A binder for this site on a Type VI secretion protein from Budviciaceae faces a mixed chemical problem. The surface is built largely from strands, where nonpolar side chains lie among charged ones and backbone groups offer hydrogen bonds. Covering the nonpolar parts also takes water away from their polar neighbours, which then need new partners.

The target sequence is: MTLSACAFMPPHVAMSSIELSVTDKANDGKPLNVDFVAVRSEKLVQKIEALTASQWFEQKQQILKENPGNLIVWPVKMLPGSQITVKDVPISGKPADSLILFAGYKSKGAHRLVLNDIRHPKLELRDDDVYLFDD

The starting binder is an antibody Fv: VH: QVQLVQSGAEVKKPGSSVKVSCKASGGTFSDYGTHWVRQAPGQGLEWMGGIFLSIRMTDYNQRFKGRVTITADESTSTAYMELSSLRSEDTAVYYCARKWLMSGSLEEDEYWGQGTLVTVSS VL: DIVMTQTPLSLSVTPGQPASISCRSSQSPNGNGVVTFLHWYLQKPGQSPQLLIYFISNRASGVPDRFSGSGSGTDFTLKISRVEAEDVGVYYCMQDTGYRLTFGQGTKLEIK

A model of the two together, with the target as the first chain:
Amino acid sequence: MTLSACAFMPPHVAMSSIELSVTDKANDGKPLNVDFVAVRSEKLVQKIEALTASQWFEQKQQILKENPGNLIVWPVKMLPGSQITVKDVPISGKPADSLILFAGYKSKGAHRLVLNDIRHPKLELRDDDVYLFDD
Amino acid sequence: QVQLVQSGAEVKKPGSSVKVSCKASGGTFSDYGTHWVRQAPGQGLEWMGGIFLSIRMTDYNQRFKGRVTITADESTSTAYMELSSLRSEDTAVYYCARKWLMSGSLEEDEYWGQGTLVTVSS
Amino acid sequence: DIVMTQTPLSLSVTPGQPASISCRSSQSPNGNGVVTFLHWYLQKPGQSPQLLIYFISNRASGVPDRFSGSGSGTDFTLKISRVEAEDVGVYYCMQDTGYRLTFGQGTKLEIK
Repeated sequence: MTLSACAFMPPHVAMSSIELSVTDKANDGKPLNVDFVAVRSEKLVQKIEALTASQWFEQKQQILKENPGNLIVWPVKMLPGSQITVKDVPISGKPADSLILFAGYKSKGAHRLVLNDIRHPKLELRDDDVYLFDD
Repeated sequence: QVQLVQSGAEVKKPGSSVKVSCKASGGTFSDYGTHWVRQAPGQGLEWMGGIFLSIRMTDYNQRFKGRVTITADESTSTAYMELSSLRSEDTAVYYCARKWLMSGSLEEDEYWGQGTLVTVSS
Repeated sequence: DIVMTQTPLSLSVTPGQPASISCRSSQSPNGNGVVTFLHWYLQKPGQSPQLLIYFISNRASGVPDRFSGSGSGTDFTLKISRVEAEDVGVYYCMQDTGYRLTFGQGTKLEIK
């Protein structure tokens, strides 16, 4: 049978550009580590999406060691009060079943966003948490 | 906090290859890209390429087109640069540098190795 | 690739005198954002390059405040308010937009 739909596109990172801004008092004025984590495998997605940012950063190296080939991580470090636009996100199009953002705030909270299927997110790293803004 | 130690000086014949290593200690290996930069005697700094394991990307200066191969071994926290088809003008000090990836990186996330002299002579 | 052009290529300065180094880029190293990925390095004789200034004007740890950076668009300046003997070496501007590094030609600073 050759009439199955067009060749099915495997799941991939949809994000091709981002806008990131950080408020002046974000994270008590300290730099923020922001990891964009592209995850393959349904089981691994369930595990990673259950983590808080604090747990992710604590467990990151062990998770990467245990799951070779199933994670792609784009680490970004932001200064309070800064702003960037990236038009050619380096992980765009990479294989992934989920794209998860972890923001390394010191405060309590999950500090996690699931960014599946969002091509041009606008992100604001506010004083105590990260927010995804429209379009 | 991070130290980069490169392999020792080498003397090579034209047409051969050299492989320089750069071992990182301290810090999180996967969060950094590893860049290779060379400096011929009396000359400036020239970027050769870099490897970014966390995003599975390797990029090269087109001036070295097909002659340079950059790899890394996360288990030993070591990056490698191999330059093939050596010419006398490849005589230079070769540096590795580790930098946090793009956009928003802080100054404290950059480290340089001590340099490796490669001499190409007949 | 973004081309970085430094002037002058050589400076000879009496101790205590100021020095100024220009860097011009072929296009703004901002990745179409508001942050400019322009940095300054010093390579002292016999040493690896070391970061002096990052993102135009931020001094790296341990860098004396007699060093300052400024600029916008495609024109950038490193200033040393009073040159000291330990400042001898070669100064490079560098951009790292898009994971690729390009350096200026270098400016050799000597004490006269």

All structures and outcomes here are computed rather than measured, with each effect drawn from a comparison of predicted interfaces. Binder residues carry the prefix VH or VL, and unprefixed residues belong to the target. Numbering runs sequentially along each chain and follows no antibody scheme. Each variant is built on, and compared with, the best design so far, called the reference.

Carrying VH I55T and VL G33I, the binder is predicted to be impaired in binding relative to the starting reference. VH I55, in CDR-H2, rests against W74, P90 and I91, while VL G33, in CDR-L1, only grazes T85. The variant cannot be placed reliably on the target. A smaller, more polar threonine may suit that nonpolar cluster poorly, but the effects of the two edits cannot be separated.

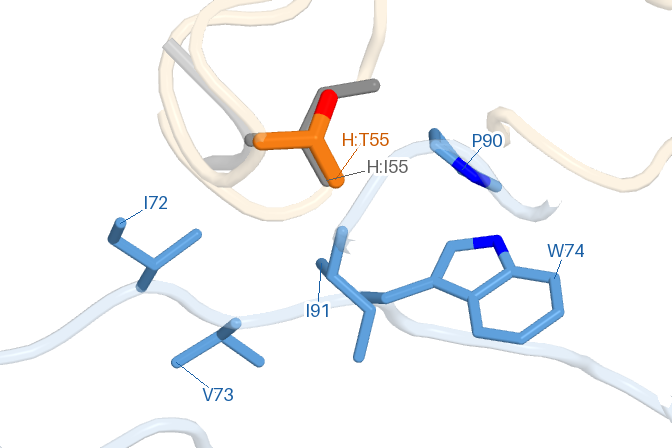
VH I55T is shown with the old side chain in gray, the new one in orange and target residues, including W74, P90 and I91, in blue. Dashes in these pictures mark polar contacts in a single prediction; the text counts only contacts that most of the models share.

The modelled grip of the VH S54D variant on the target loosens. In the reference, this CDR-H2 serine lies against V73 and makes two hydrogen bonds to its backbone, one from the main chain and one from the hydroxyl. The variant's pose is uncertain, but aspartate plausibly fits less well because it brings a charge and lacks the hydroxyl donor.

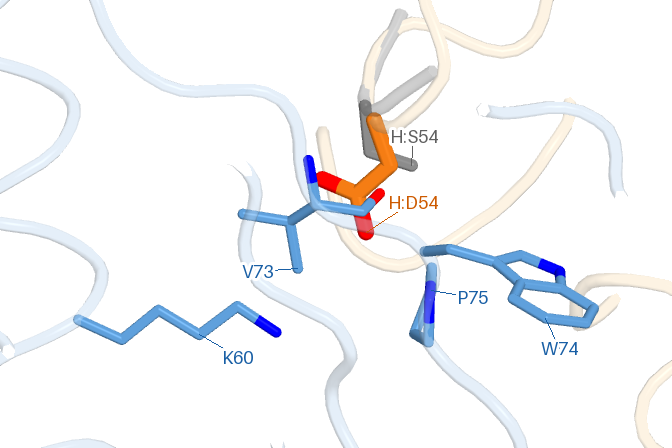
VH S54D is laid onto the reference pose, near K60, V73, W74 and P75.

The VH S103G variant is expected to bind the target less avidly than the reference. This CDR-H3 serine makes only marginal contact with K77, and the variant has no dependable pose, so the contacts do not explain the loss. Added loop flexibility is one possibility.

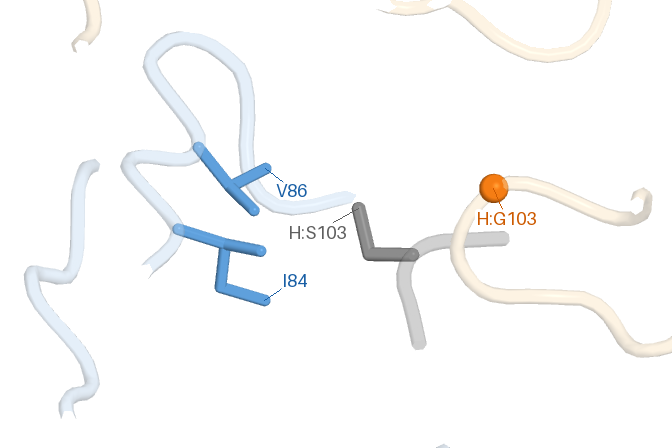
VH S103G is shown with I84 and V86.

VH D31T with VH G104K is a predicted loss for binding. VH D31, in CDR-H1, forms a salt bridge with K60, and VH G104, in CDR-H3, brushes K77. The new contacts are unresolved. Removing an acid beside one lysine and adding a positive charge near another could each be costly.

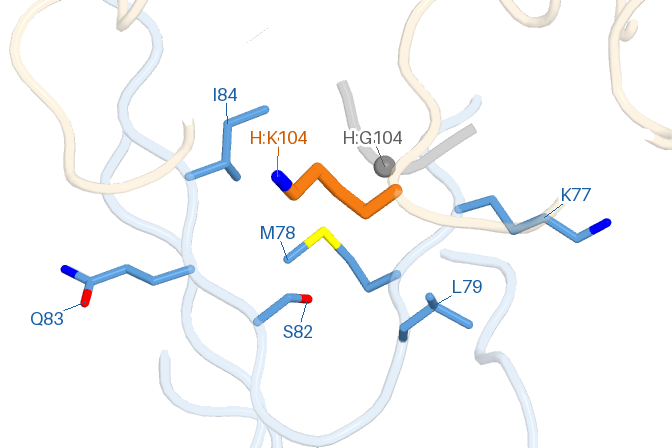
VH G104K is shown with the target stretch K77 to L79 and with S82 to I84.

Carrying VH R56E, the binder is predicted to be greatly improved in binding over the reference. The CDR-H2 arginine hydrogen-bonds to the backbone of G69 and L71 and leans on G69 and I72. Glutamate keeps only the I72 contact but forms a salt bridge with R40, and neighbouring VH I55 gains a backbone hydrogen bond to K94. An acid appears to complement this basic patch much better than another positive charge does. The edit is carried forward into a new reference.

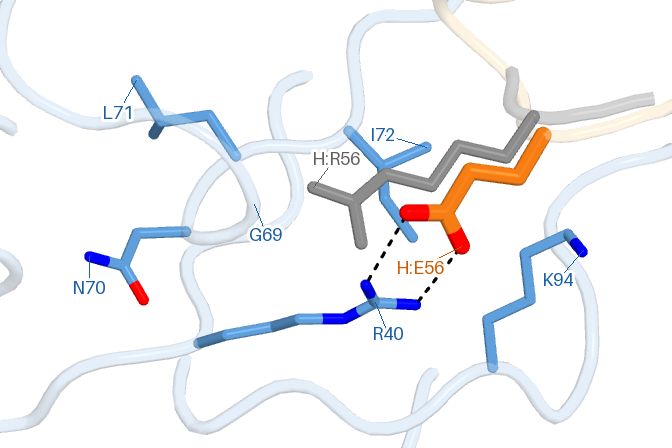
VH R56E is shown with R40, G69, L71, I72 and K94.

With VH T28E and VH D109G, the computed grip on the target loosens sharply. VH T28, in CDR-H1, sits against the helix residue Q61, while VH D109, in CDR-H3, lies against K77 and pairs with its charge. No reliable arrangement emerges for the variant. Glycine cannot keep the salt bridge, which is a plausible cause, although the change beside Q61 may contribute.

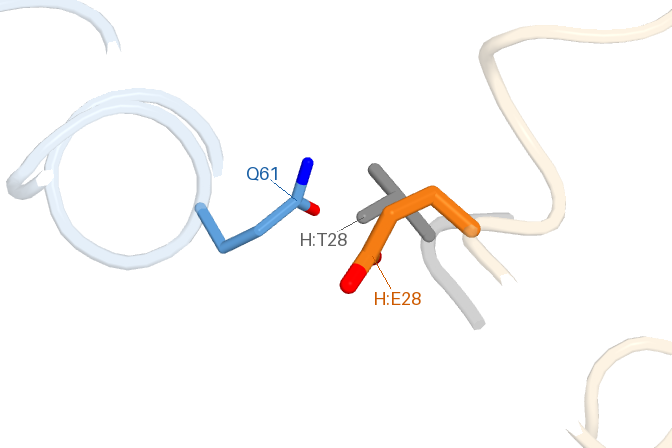
VH T28E is shown beside Q61.

The variant with VH S54V and VH W100I is predicted to bind far less avidly than the reference. VH W100, in CDR-H3, covers N33, P75 and K77 and hydrogen-bonds to the P75 backbone, much as VH S54 does to that of V73. Neither replacement can make a side-chain hydrogen bond, and isoleucine also lacks the broad ring. The variant's placement is uncertain, and either edit could account for the loss.

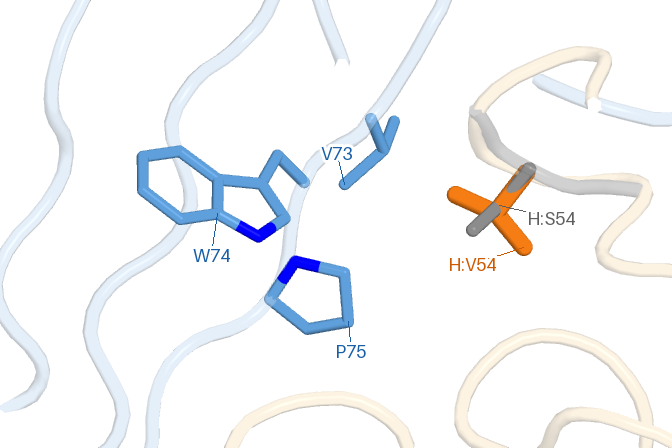
VH S54V is shown with V73, W74 and P75.

VH D31R is a large predicted loss for binding. In the current reference, the aspartate holds its salt bridge with K60 despite lying near the like charge of the target's D35. Arginine might relieve that repulsion, but it would face a lysine with a positive charge of its own. The variant yields no trustworthy pose, and the result suggests that pairing with K60 matters more.

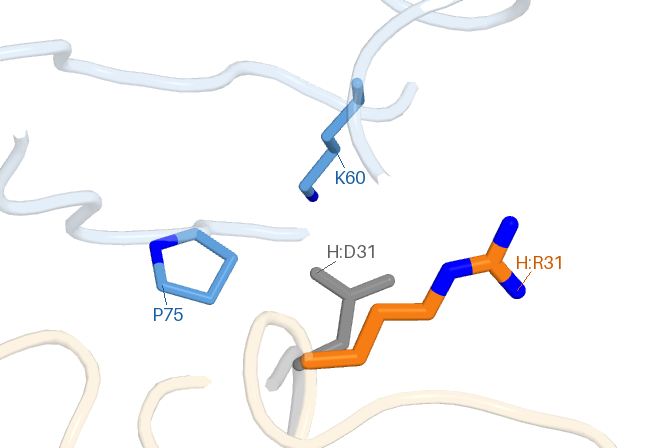
VH D31R is shown with K60 and P75.

Carrying VH D31V, the binder is expected to be severely impaired relative to the reference. Valine removes the K60 salt bridge without adding a positive charge, and its contacts cannot be assigned. Because neutral and basic replacements both fare badly, loss of the acid is the simplest shared explanation, and it also fits the earlier variant containing VH D31T.

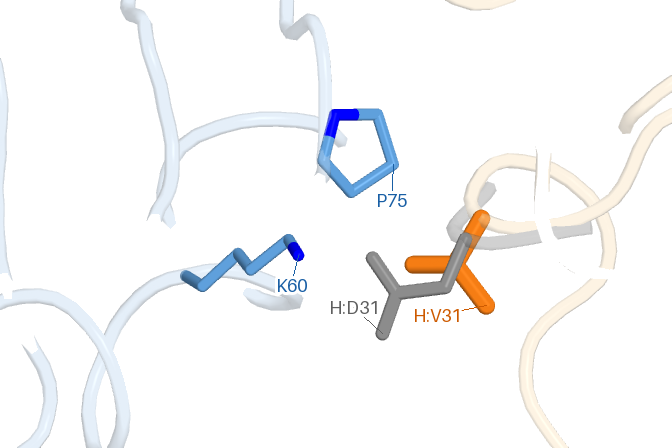
VH D31V is shown with K60 and P75.

The predicted grip of the VH E56P variant loosens greatly. Proline makes a backbone hydrogen bond to K94 but gives up the R40 salt bridge and the contact with I72. Next door, VH I55 loses both its packing against I91 and its own bond to K94. The cost probably combines a missing charge pair with a loop reshaped by the rigid ring.

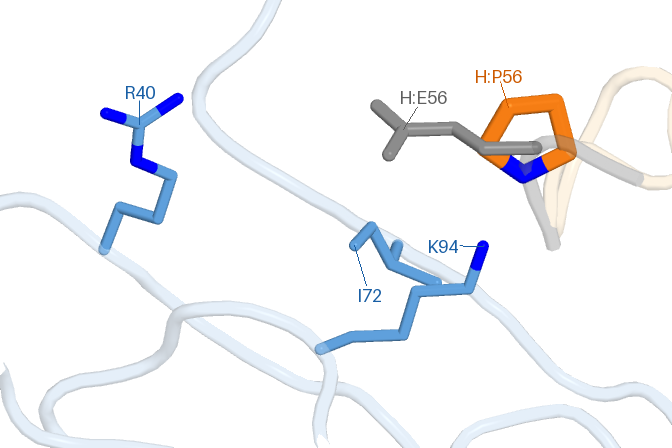
VH E56P is shown with R40, I72 and K94.

The variant with VH S103D and VL V35I is expected to bind about as well as the reference. Like the serine before it, the aspartate only skims K77 and forms no salt bridge. In CDR-L1, VL V35 scarcely reaches Q83 and I84, whereas the longer isoleucine settles against I84. Both edits may be tolerated, or their effects may cancel, and neither is retained.

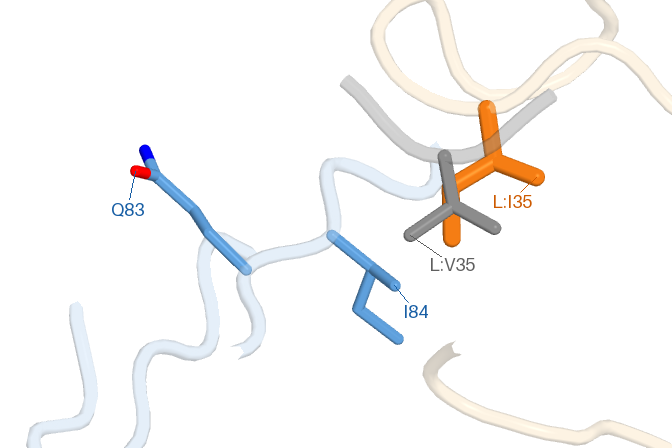
VL V35I is shown with Q83 and I84.

VH I55P with VH L101W is a large computed loss for binding. In the reference, VH I55 contacts W74, P90 and I91 and bonds through its backbone to K94, while VH L101 rests on P75. The variant has no well-defined position on the target. Proline may distort CDR-H2 and tryptophan may crowd P75, but neither effect is isolated.

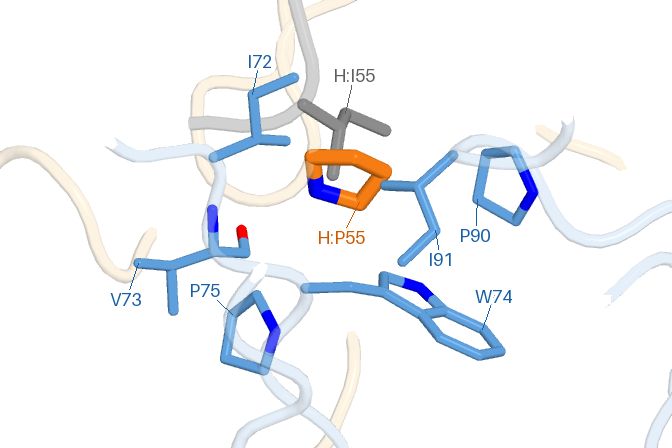
VH I55P is laid onto the reference pose, near target residues including W74, P90 and I91.

Carrying VH G104I, the binder is predicted to bind far better than the reference. The glycine already shares a main-chain hydrogen bond with K77. Isoleucine keeps that bond and adds packing against M78, S82 and I84, apparently covering a largely nonpolar patch that glycine leaves open. This variant becomes the reference.

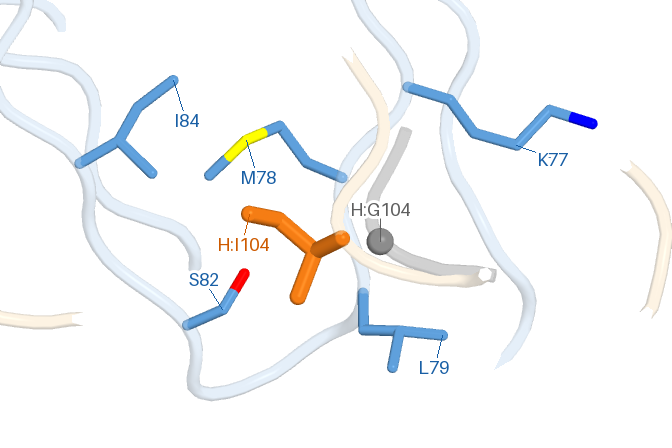
VH G104I is shown with K77, M78, L79, S82 and I84.

With VH S105G and VL V34G, the modelled grip tightens. Both positions give up contact: VH G105 in CDR-H3 hardly reaches L79, against which the serine rests, and VL G34 in CDR-L1 loses the valine's hold on Q83. Elsewhere, VH I104 gains a main-chain hydrogen bond with L79, VH L106 meets P31, and VH M102 trades I84 for V86. VH I104 also leaves S82, and VH W100 loses its bond to the P75 backbone. The smaller residues may let CDR-H3 reseat along the target, although neither edit can be credited alone. Both are carried forward.

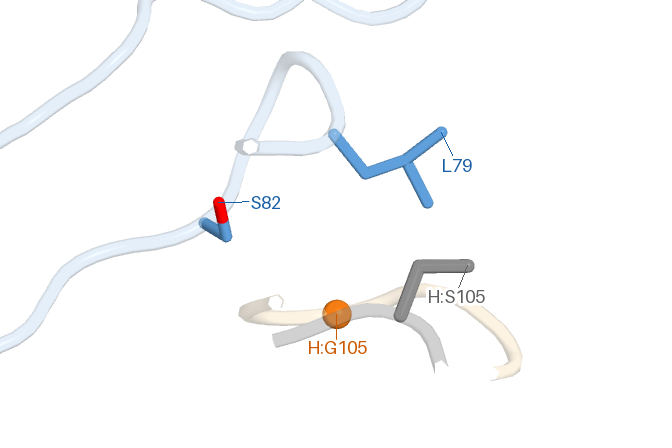
VH S105G is shown near L79 and S82, with the old binder laid onto the new pose.

The variant with VH S54R and VL G33I is predicted to bind less avidly than the reference. Arginine keeps the main-chain bond and packing with V73 and reaches L64, but the hydrogen bond from the serine hydroxyl is gone. VL I33 only brushes Q83 and I84 in addition to T85. VH W100 regains its bond to P75 and VH L101 meets W74, yet these additions do not compensate. The missing hydroxyl is consistent with every replacement of VH S54 tried, although VL G33I may share responsibility.

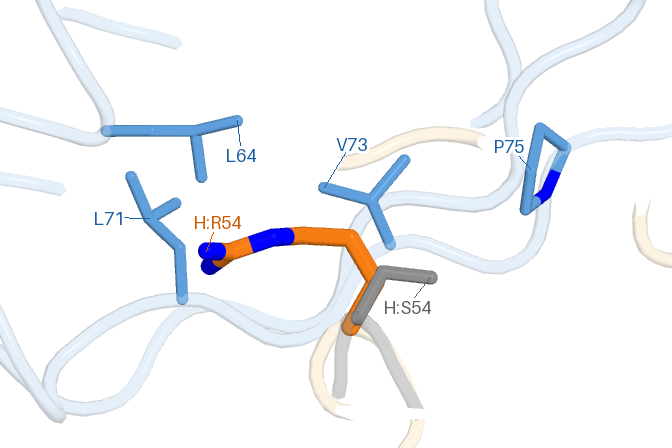
VH S54R is shown with L64, L71, V73 and P75.

The best design overall carries VH R56E, VH G104I, VH S105G and VL V34G, and is predicted to bind far better than the start, with a confidently modelled interface. Its sequence is: VH: QVQLVQSGAEVKKPGSSVKVSCKASGGTFSDYGTHWVRQAPGQGLEWMGGIFLSIEMTDYNQRFKGRVTITADESTSTAYMELSSLRSEDTAVYYCARKWLMSIGLEEDEYWGQGTLVTVSS VL: DIVMTQTPLSLSVTPGQPASISCRSSQSPNGNGGVTFLHWYLQKPGQSPQLLIYFISNRASGVPDRFSGSGSGTDFTLKISRVEAEDVGVYYCMQDTGYRLTFGQGTKLEIK

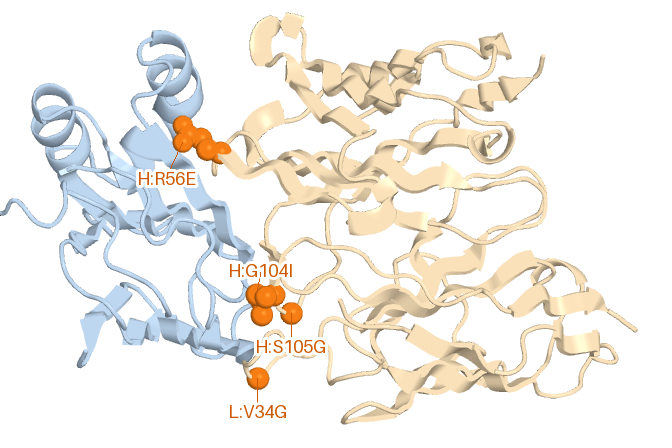
The whole final complex is shown with the target in pale blue, the binder in pale orange and the side chains that differ from the start as orange spheres.

Against this target, the predictions favor acids that pair directly with its basic residues: VH D31 with K60, VH E56 with R40 and, on less isolated evidence, VH D109 with K77. They also favor hydrogen bonds to the target backbone, from a small hydroxyl-bearing residue at VH 54 to V73 and from the CDR-H3 main chain to K77 and L79. Nonpolar side chains complete the interface, most clearly VH I104 against M78 and I84. VH I55 on W74, P90 and I91, and VH W100 and VH L101 on P75, appear worth keeping, although they are altered only in paired edits. Glycines at VH 105 and VL 34 are favored together, whereas glycine at VH 103 is not. The predictions argue against removing or reversing the paired acids, placing proline at VH 55 or VH 56, and trading the serine at VH 54 for a charged or bulkier side chain.